The target is a Zn-dependent protease from Alphaproteobacteria, or possibly one domain of it.

Target sequence: MTEREWSRLRAPTLADMEALADAAFAALPQRFTRLCEGLVIRVEDFPDDETLDDMQCESEFDLLGLFRGRGLTQGAHLSETGEQPNMIWLYRRPILDYWADSDDTLEAIVTHVLVHEIGHHFGLTDDDMEEIERRAG

The site is a largely hydrophobic patch of helices and loops with charged edges. The starting design is an 83-residue minibinder.

Starting sequence: GSEEKAYLLIISREGFLVMEEFPKEEAEEVVEFFKKLFGPAAVASLEEYDLSEIEGKALVVVIAEDEGEAEEYKEKLLKILQR

Modelled complex:
Amino acid sequence: MTEREWSRLRAPTLADMEALADAAFAALPQRFTRLCEGLVIRVEDFPDDETLDDMQCESEFDLLGLFRGRGLTQGAHLSETGEQPNMIWLYRRPILDYWADSDDTLEAIVTHVLVHEIGHHFGLTDDDMEEIERRAG
Amino acid sequence: GSEEKAYLLIISREGFLVMEEFPKEEAEEVVEFFKKLFGPAAVASLEEYDLSEIEGKALVVVIAEDEGEAEEYKEKLLKILQR
């Protein structure tokens, strides 16, 4: 891409990030994503204040994604009535900030953040995910 | 021949998650994908196969040849992971 071509691009919008997150999930093997059925993925610019307090974040840029829900064990006793789906949130501005200091593509970063939050759907804790990331390097 | 069937089991420290029949090749692909994503630190596959290595893991993904073996694995692995 020439200098003039990139200088005419706009930063990914919220809608662009939503499309990228959906594409990243769909690019995972279908047999795996079948195990994530019912999972809802949202994208927002920043975590809200309650989330920042809950996660003990010092900055709204500290949190790239969030999982909320009981995870897959919820499905063993799920009722269709009254229960919230398992939810993943991706945060656009923190992700773009991370990307600006990265050698990775935005697609790779979104995929990595998404997979991290999917780990919680399967019952992995933050400590478990931290161990996985440390060993993967 | 036709598709050889197997049972895919996914069991976490938090409880039982999945026991489903898959074409065996597809179940193997799922196991490999879990190993790639969540591998050596948090996931044990029985292909790597020491039950003592399963203690302390958060997640086990395993293939059983039939429903009877699947039920046996489910009972054994839940007890180990929940200790």
């Amino acid at each position: 891409m020439t200098e003039r071509e990139w200088s005419r691009l706009r930063a990914p919008t919220l809608a662009d990030m939503e499309a990228l997150a959906d594409a990243a999930f769909a690019a995972l093997p279908q047999r795996f994503t079948r195990l994530c059925e019912g999972l809802v993925i949202r994208v927002e610019d920043f975590p809200d204040d309650e989330t920042l307090d809950d996660m003990q974040c010092e900055s709204e840029f500290d949190l790239l994604g969030l999982f909320r829900g009981r995870g897959l064990t919820q499905g063993a006793h799920l009722s269709e009535t009254g229960e919230q789906p398992n939810m993943i949130w991706l945060y656009r501005r923190p992700i773009l900030d991370y990307w600006a200091d990265s050698d990775d593509t935005l697609e790779a970063i979104v995929t990595h953040v998404l997979v991290h939050e999917i780990g919680h759907h399967f019952g992995l804790t933050d400590d478990d995910m931290e161990e996985i990331e440390r060993r993967a390097g | 021949g036709s598709e050889e069937k197997a049972y895919l089991l996914i069991i976490s420290r938090e409880g039982f998650l999945v026991m489903e029949e898959f074409p065996k090749e597809e179940a193997e692909e799922v196991v490999e994908f879990f190993k790639k994503l969540f591998g050596p630190a948090a996931v044990a596959s029985l292909e790597e196969y020491d039950l003592s290595e399963i203690e302390g893991k958060a997640l086990v993904v395993v293939i059983a040849e039939d429903e009877g073996e699947a039920e046996e694995y489910k009972e054994k692995l839940l007890k180990i992971l929940q200790r």

The binder's first helix lays Phe34, Leu37 and Phe38 against a surface that includes target Phe32, Leu35, Val115 and Phe122. At the edges, binder Glu26 and Glu29 pair with target Arg31, and binder Arg13 with target Asp128. Every structure and binding effect described here is predicted by computation, not measured. Substitutions are always in the binder, and the residues they contact are the target's.

The first design makes E26L and F34Y in the first helix. Glu26 forms a salt bridge with target Arg31, and Phe34 rests against Phe32, Leu35 and Phe122. It ranks far worse than the start, with no reliable placement on the target. Losing a charge pair or burying a hydroxyl could each be responsible.

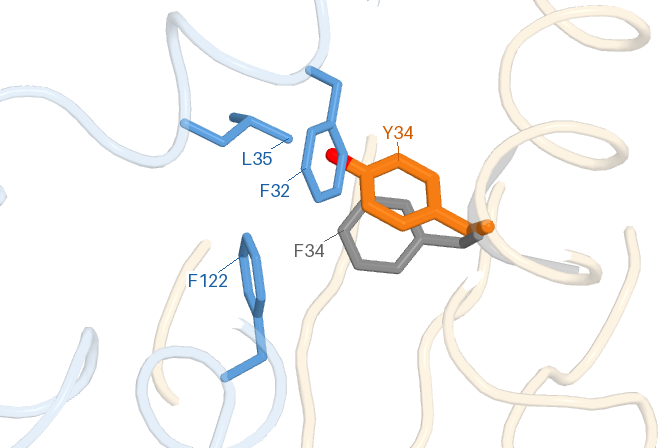
F34Y on the earlier pose beside target Phe32, Leu35 and Phe122, with the old side chain gray, the new orange and the target blue. In every panel, a dashed line is a polar contact in that particular model; a bond that most other predictions lack is treated as absent in the text.

Next come F16R, E29Y and L37K. Phe16 grazes target Thr73, Glu29 pairs with Arg31, and Leu37 covers Phe32 and Val115. The design ranks far worse, and its pose is uncertain. A lysine charge in hydrophobic surroundings is a plausible cause.

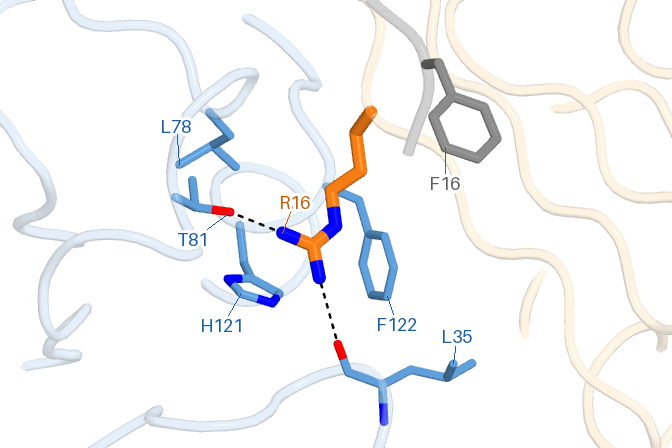
F16R with target Leu35, Leu78, His121 and Phe122.

E14D, L17F and A42G follow. Glu14 skims target Thr73 and Gly123, Leu17 in the second strand lies against Leu72, Thr73 and Phe122, and Ala42 has no lasting partner. This ranks far worse than the start. No dependable pose emerges, so contacts cannot explain the drop.

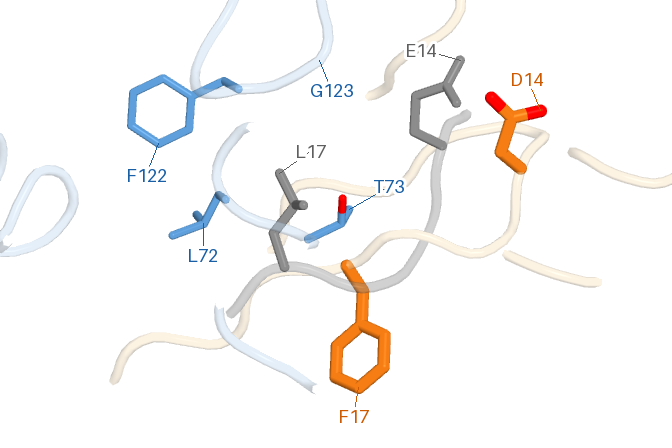
L17F and E14D on the earlier pose near target Leu72, Thr73, Phe122 and Gly123.

The next design combines V18I, F33D and A58P. Val18 just reaches target Leu35 and Leu72, helical Phe33 covers Leu28, Pro29 and Phe32, and loop residue Ala58 meets Asp128. It ranks better and becomes the running best. Ile18 settles against Leu35 and Leu72, Asp33 trades Leu28 for a salt bridge with Arg31, and Pro58 adds Leu124. Fuller packing and charge pairing may both contribute.

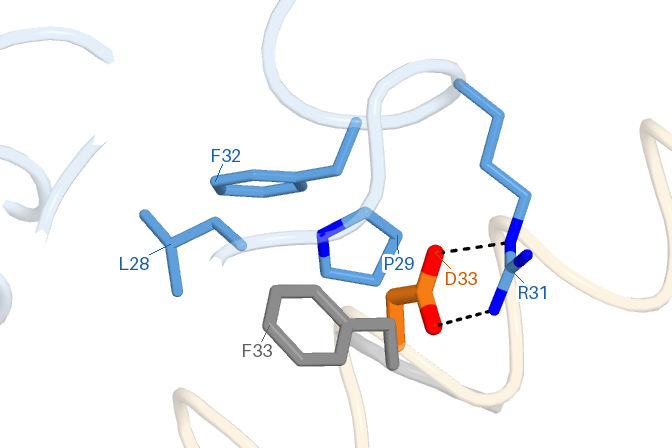
F33D beside target Leu28, Pro29, Arg31 and Phe32.

On that background come F34M, G39W and P40Q. Phe34 contacts target Phe32, Leu35 and Phe122, while in the following loop Gly39 brushes Ile132 and Pro40 has no regular contact. The result ranks far worse and cannot be placed reliably. Removing the aromatic ring or reshaping the glycine-proline turn might disrupt the helix's fit.

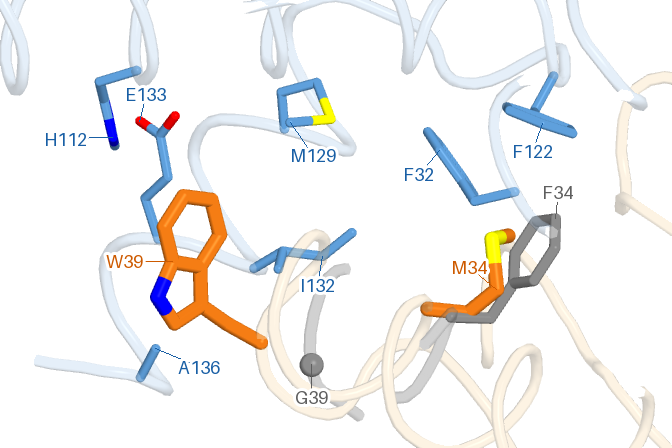
F34M and G39W with target Phe32, Phe122, Met129 and Ile132.

S12N, F16S and F34W change the same phenylalanine and two strand residues: Ser12, lightly touching target Thr73 and Phe122, and Phe16, grazing Leu72 and Thr73. The design ranks far worse. Asn12 hydrogen-bonds to the Phe122 backbone, but Trp34 loses Leu35 and binder Phe38 loses Ile118. The larger ring may fit the patch poorly.

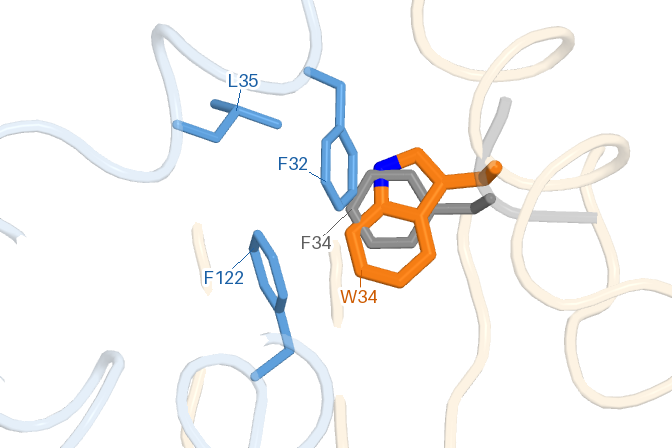
F34W against target Phe32, Leu35 and Phe122.

S12R is paired with G15H. Both original residues skim target Thr73, and Ser12 also skims Phe122. Against the running best, this ranks far worse. Arg12 gains a hydrogen bond to the Gly123 backbone and a salt bridge with Asp128, while His15 finds no stable partner. These contacts do not explain the loss; perhaps the turn into the second strand needs glycine.

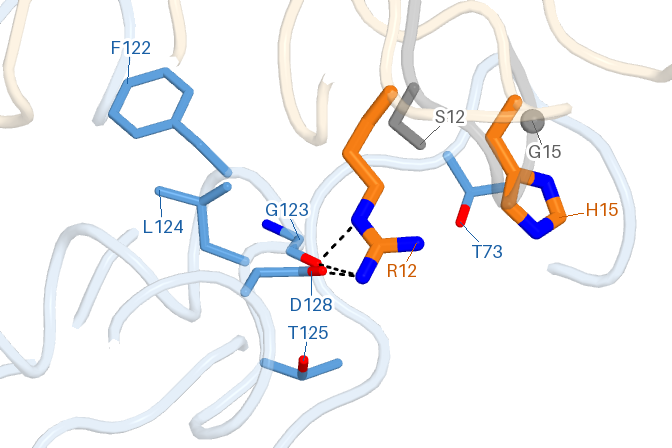
S12R and G15H near target Thr73, Gly123 and Asp128.

E29V, V30W and L37V all fall in the first helix. Glu29 and Val30 contact target Arg31, and Leu37 spans Leu28, Phe32 and Val115. The design ranks worse. Trp30 adds Leu35, but Val29 cannot keep the salt bridge, and Val37 reaches only Pro29 and Phe32. The lost charge and shorter reach probably outweigh the added packing.

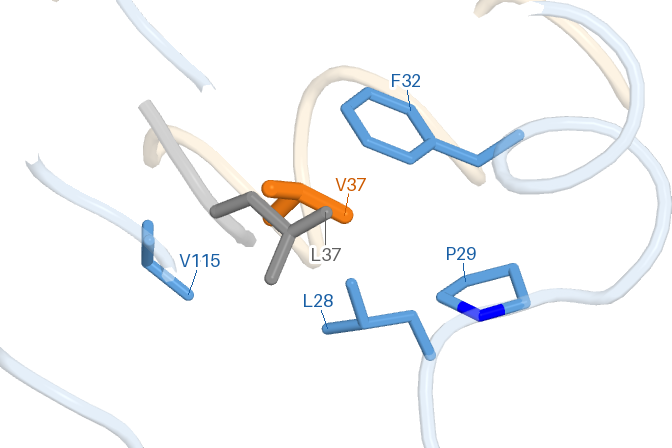
L37V with target Leu28, Pro29, Phe32 and Val115.

Next are E14N, F16K and P23S. Glu14 leans on target Thr73, Phe16 grazes Leu72 and Thr73, and Pro23 has no lasting contact. Ranking better, this becomes the running best. Asn14 hydrogen-bonds to the Gly123 backbone and Lys16 lies along Phe122 and Gly123. Binder Ile18 gains Phe122 as binder Leu17 releases it. Closer engagement of this target segment may explain the gain, though no substitution is isolated.

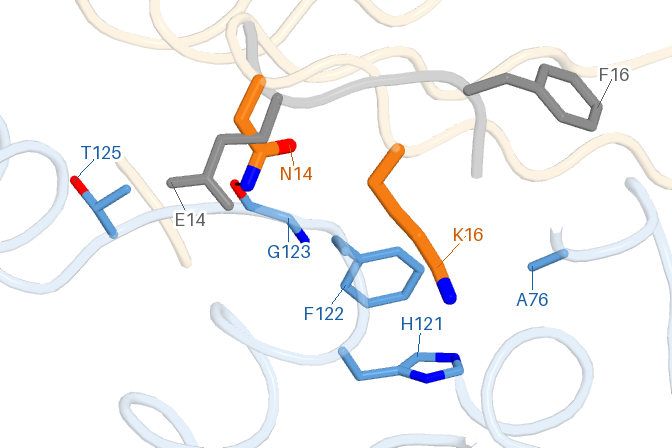
F16K and E14N near target His121, Phe122 and Gly123, with the old binder overlaid on the new pose.

S12D and I18M replace a serine touching target Gly123 and an isoleucine touching His121 and Phe122. The design ranks about the same and is not kept. Asp12 makes only glancing contacts, Met18 turns to Leu35 and Leu72, and binder Asn14 loses its hydrogen bond while binder Lys16 gains one to the Arg70 backbone. The exchanges seem to cancel.

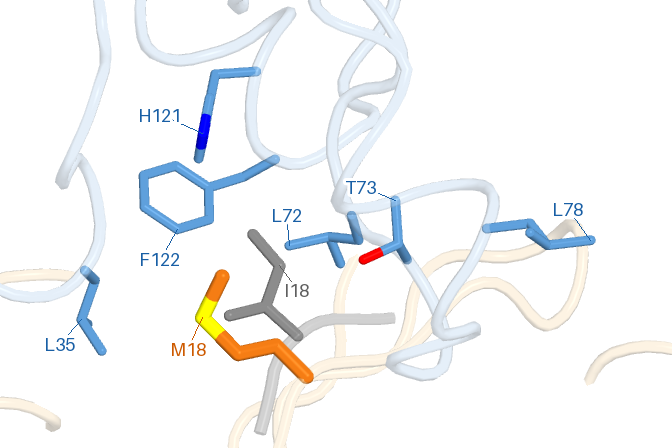
I18M among target Leu35, Leu72, His121 and Phe122.

E29Q, V30R and P58V alter both edges: Glu29 and Val30 meet target Arg31, and Pro58 meets Leu124 and Asp128. This ranks far worse, without a trustworthy pose. Removing an acid and adding a positive charge beside Arg31 could turn attraction into repulsion, and losing proline may loosen the loop.

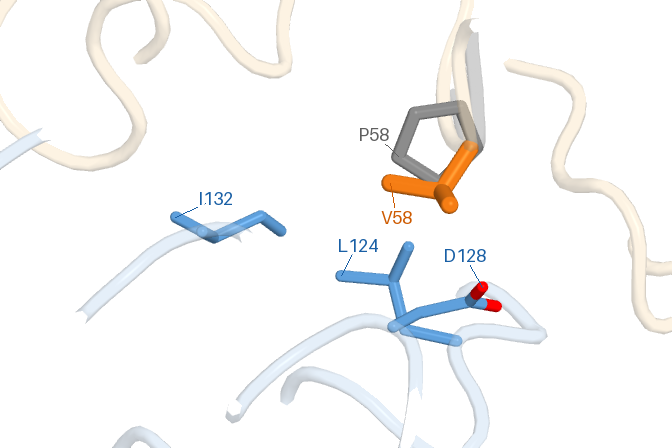
P58V on the earlier pose beside target Leu124, Asp128 and Ile132.

Another design makes S12T, K16L and L59Y. Ser12 contacts target Gly123, Lys16 contacts Phe122 and Gly123, and Leu59 in the fourth strand contacts Leu124. It ranks far worse. The binder shifts: Thr12 hydrogen-bonds to the Phe122 backbone, Leu16 only brushes Leu72, and Tyr59 keeps Leu124. Binder Ile10 and Ile18 lose Leu35 and Phe122 respectively, suggesting that the shift costs useful packing.

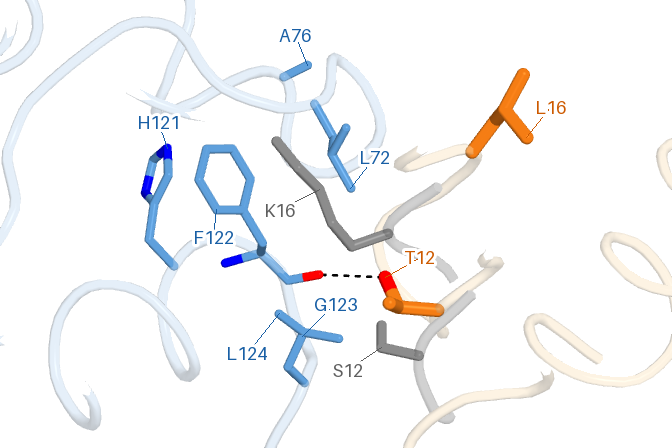
S12T and K16L near target Leu72, Phe122, Gly123 and Leu124.

E21N comes with F38M. Glu21 makes a backbone hydrogen bond to target Arg34, and Phe38 nestles among Phe32, Val115, Ile118, Gly119, Phe122 and Leu124. The pair ranks far worse, leaving the pose unresolved. Since asparagine could keep a backbone bond, the missing ring is the likelier cause.

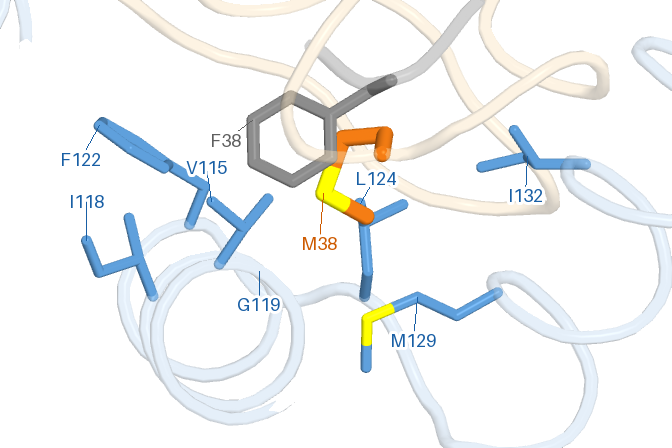
F38M on the earlier pose among target Val115, Ile118, Phe122 and Leu124.

K16R and M19I sit in the second strand, where Lys16 lies on target Phe122 and Gly123 and Met19 on Leu78. The ranking is essentially unchanged, and the running best stays. Arg16 keeps both partners, adding Leu72 and a hydrogen bond to the His121 backbone, while Ile19 loses Leu78. Arginine appears to be a workable stand-in here.

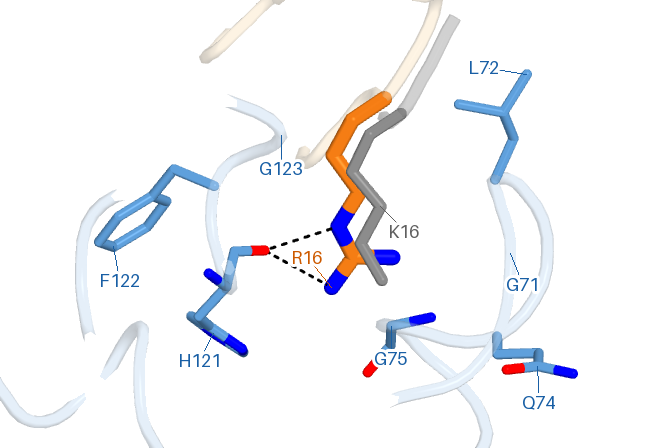
K16R with target Leu72, His121, Phe122 and Gly123.

I18R, D33E and A42D follow. Ile18 touches target His121 and Phe122, Asp33 pairs with Arg31 beside Pro29 and Phe32, and Ala42 touches Ile132. The design ranks worse. Arg18 moves to Leu35 and Leu72, hydrogen-bonding to the Leu35 backbone, and Asp42 pairs with Arg135, but Glu33 loses Arg31. The new polar contacts apparently do not repay what is given up.

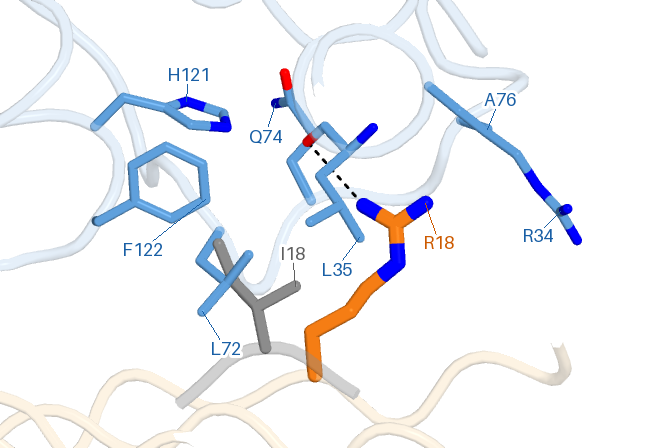
I18R near target Leu35, Leu72, His121 and Phe122.

Next come E20F, D33Y and L37V. Glu20 pairs with target Arg34 and touches Leu35, Asp33 pairs with Arg31, and Leu37 covers Leu28, Phe32 and Val115. This ranks far worse, with no convincing placement. Stripping acids from the arginine edge while shortening a central side chain is the probable cost.

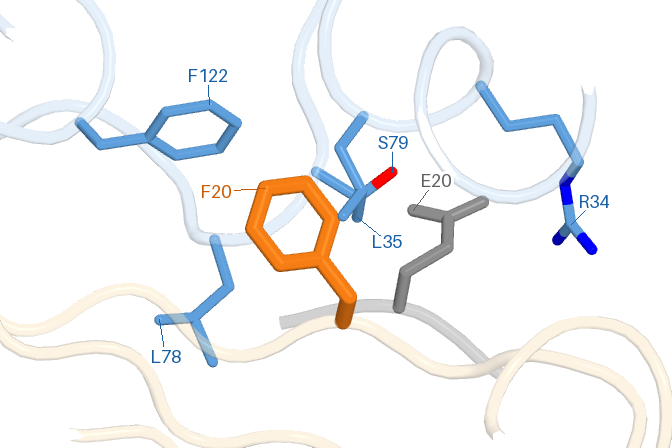
E20F on the earlier pose near target Arg34, Leu35 and Leu78.

L17S and M19T make the second strand more polar. Leu17 now has no regular partner, and Met19 touches target Leu78. The design ranks about level with the running best and is set aside. Neither new residue holds a contact, suggesting that these side chains matter little in this pose.

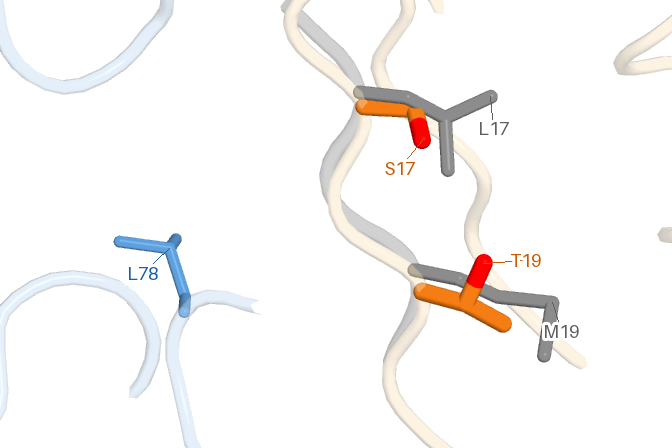
L17S and M19T with target Leu78.

L8I and K57F change a first-strand leucine that grazes target Leu35 and a loop lysine with no lasting contact. The design ranks better and becomes the running best. Ile8 still only grazes Leu35, Phe57 has no stable partner, and binder Phe38 exchanges Phe122 for Met129. The contacts leave the gain unexplained, though an adjustment within the binder is possible.

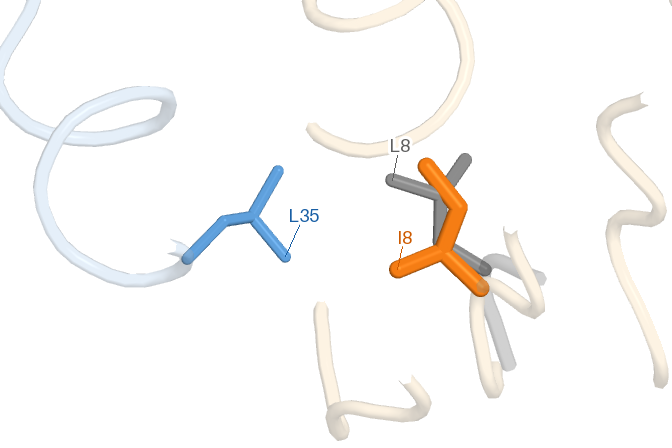
L8I beside target Leu35.

N14K and K16Y replace residues that hydrogen-bond to the backbones of target Gly123 and His121, respectively. The design ranks about the same and is not carried forward. Lys14 merely skims Gly123 and Thr125, Tyr16 moves to Gln74, and binder Leu17 regains Leu72. Other packing may compensate for the lost hydrogen bonds.

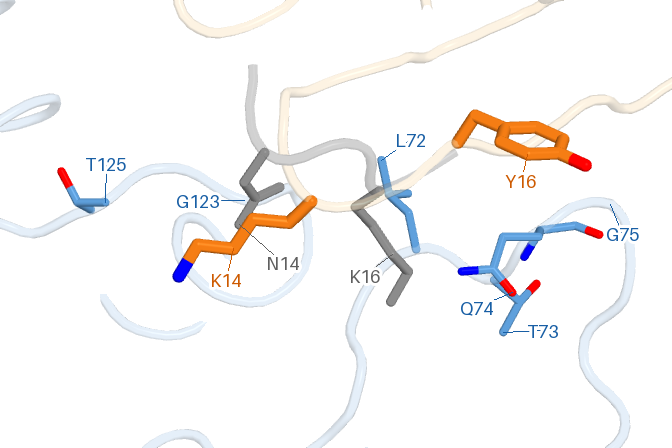
K16Y and N14K near target Gln74, Gly123 and Thr125, with the old binder overlaid on the new pose.

The overall best design carries L8I, E14N, F16K, V18I, P23S, F33D, K57F and A58P. It ranks far better than the start, and its interface is predicted with confidence.

Final sequence: GSEEKAYILIISRNGKLIMEEFSKEEAEEVVEDFKKLFGPAAVASLEEYDLSEIEGFPLVVVIAEDEGEAEEYKEKLLKILQR

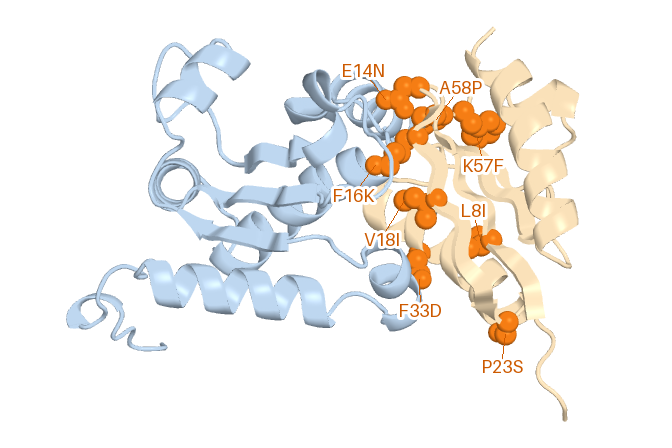
The final complex, with the target pale blue, the binder pale orange and side chains that differ from the start as orange spheres.

The predictions favor a hydrophobic helix face, with binder Phe34, Leu37 and Phe38 covering the patch around target Phe32, Leu35, Val115 and Phe122. Every design that changes one of them ranks worse or far worse, although always alongside other substitutions. Binder Ile10, Ile18, Phe22, Pro58 and Leu59 extend this nonpolar surface. Around it, the favored design matches charges: binder Glu29 and Asp33 with target Arg31, binder Glu20 and Glu26 with target Arg34, and binder Arg13 with target Asp128.

Binder Asn14 and Lys16 suit the target backbone from His121 to Gly123 but appear replaceable, as do positions 17 and 19 in the later pose. The predictions argue against resizing the central hydrophobic residues, putting polar groups among them, or removing the acids that face the target's arginines. An added hydrogen bond or salt bridge does not by itself signal stronger predicted binding.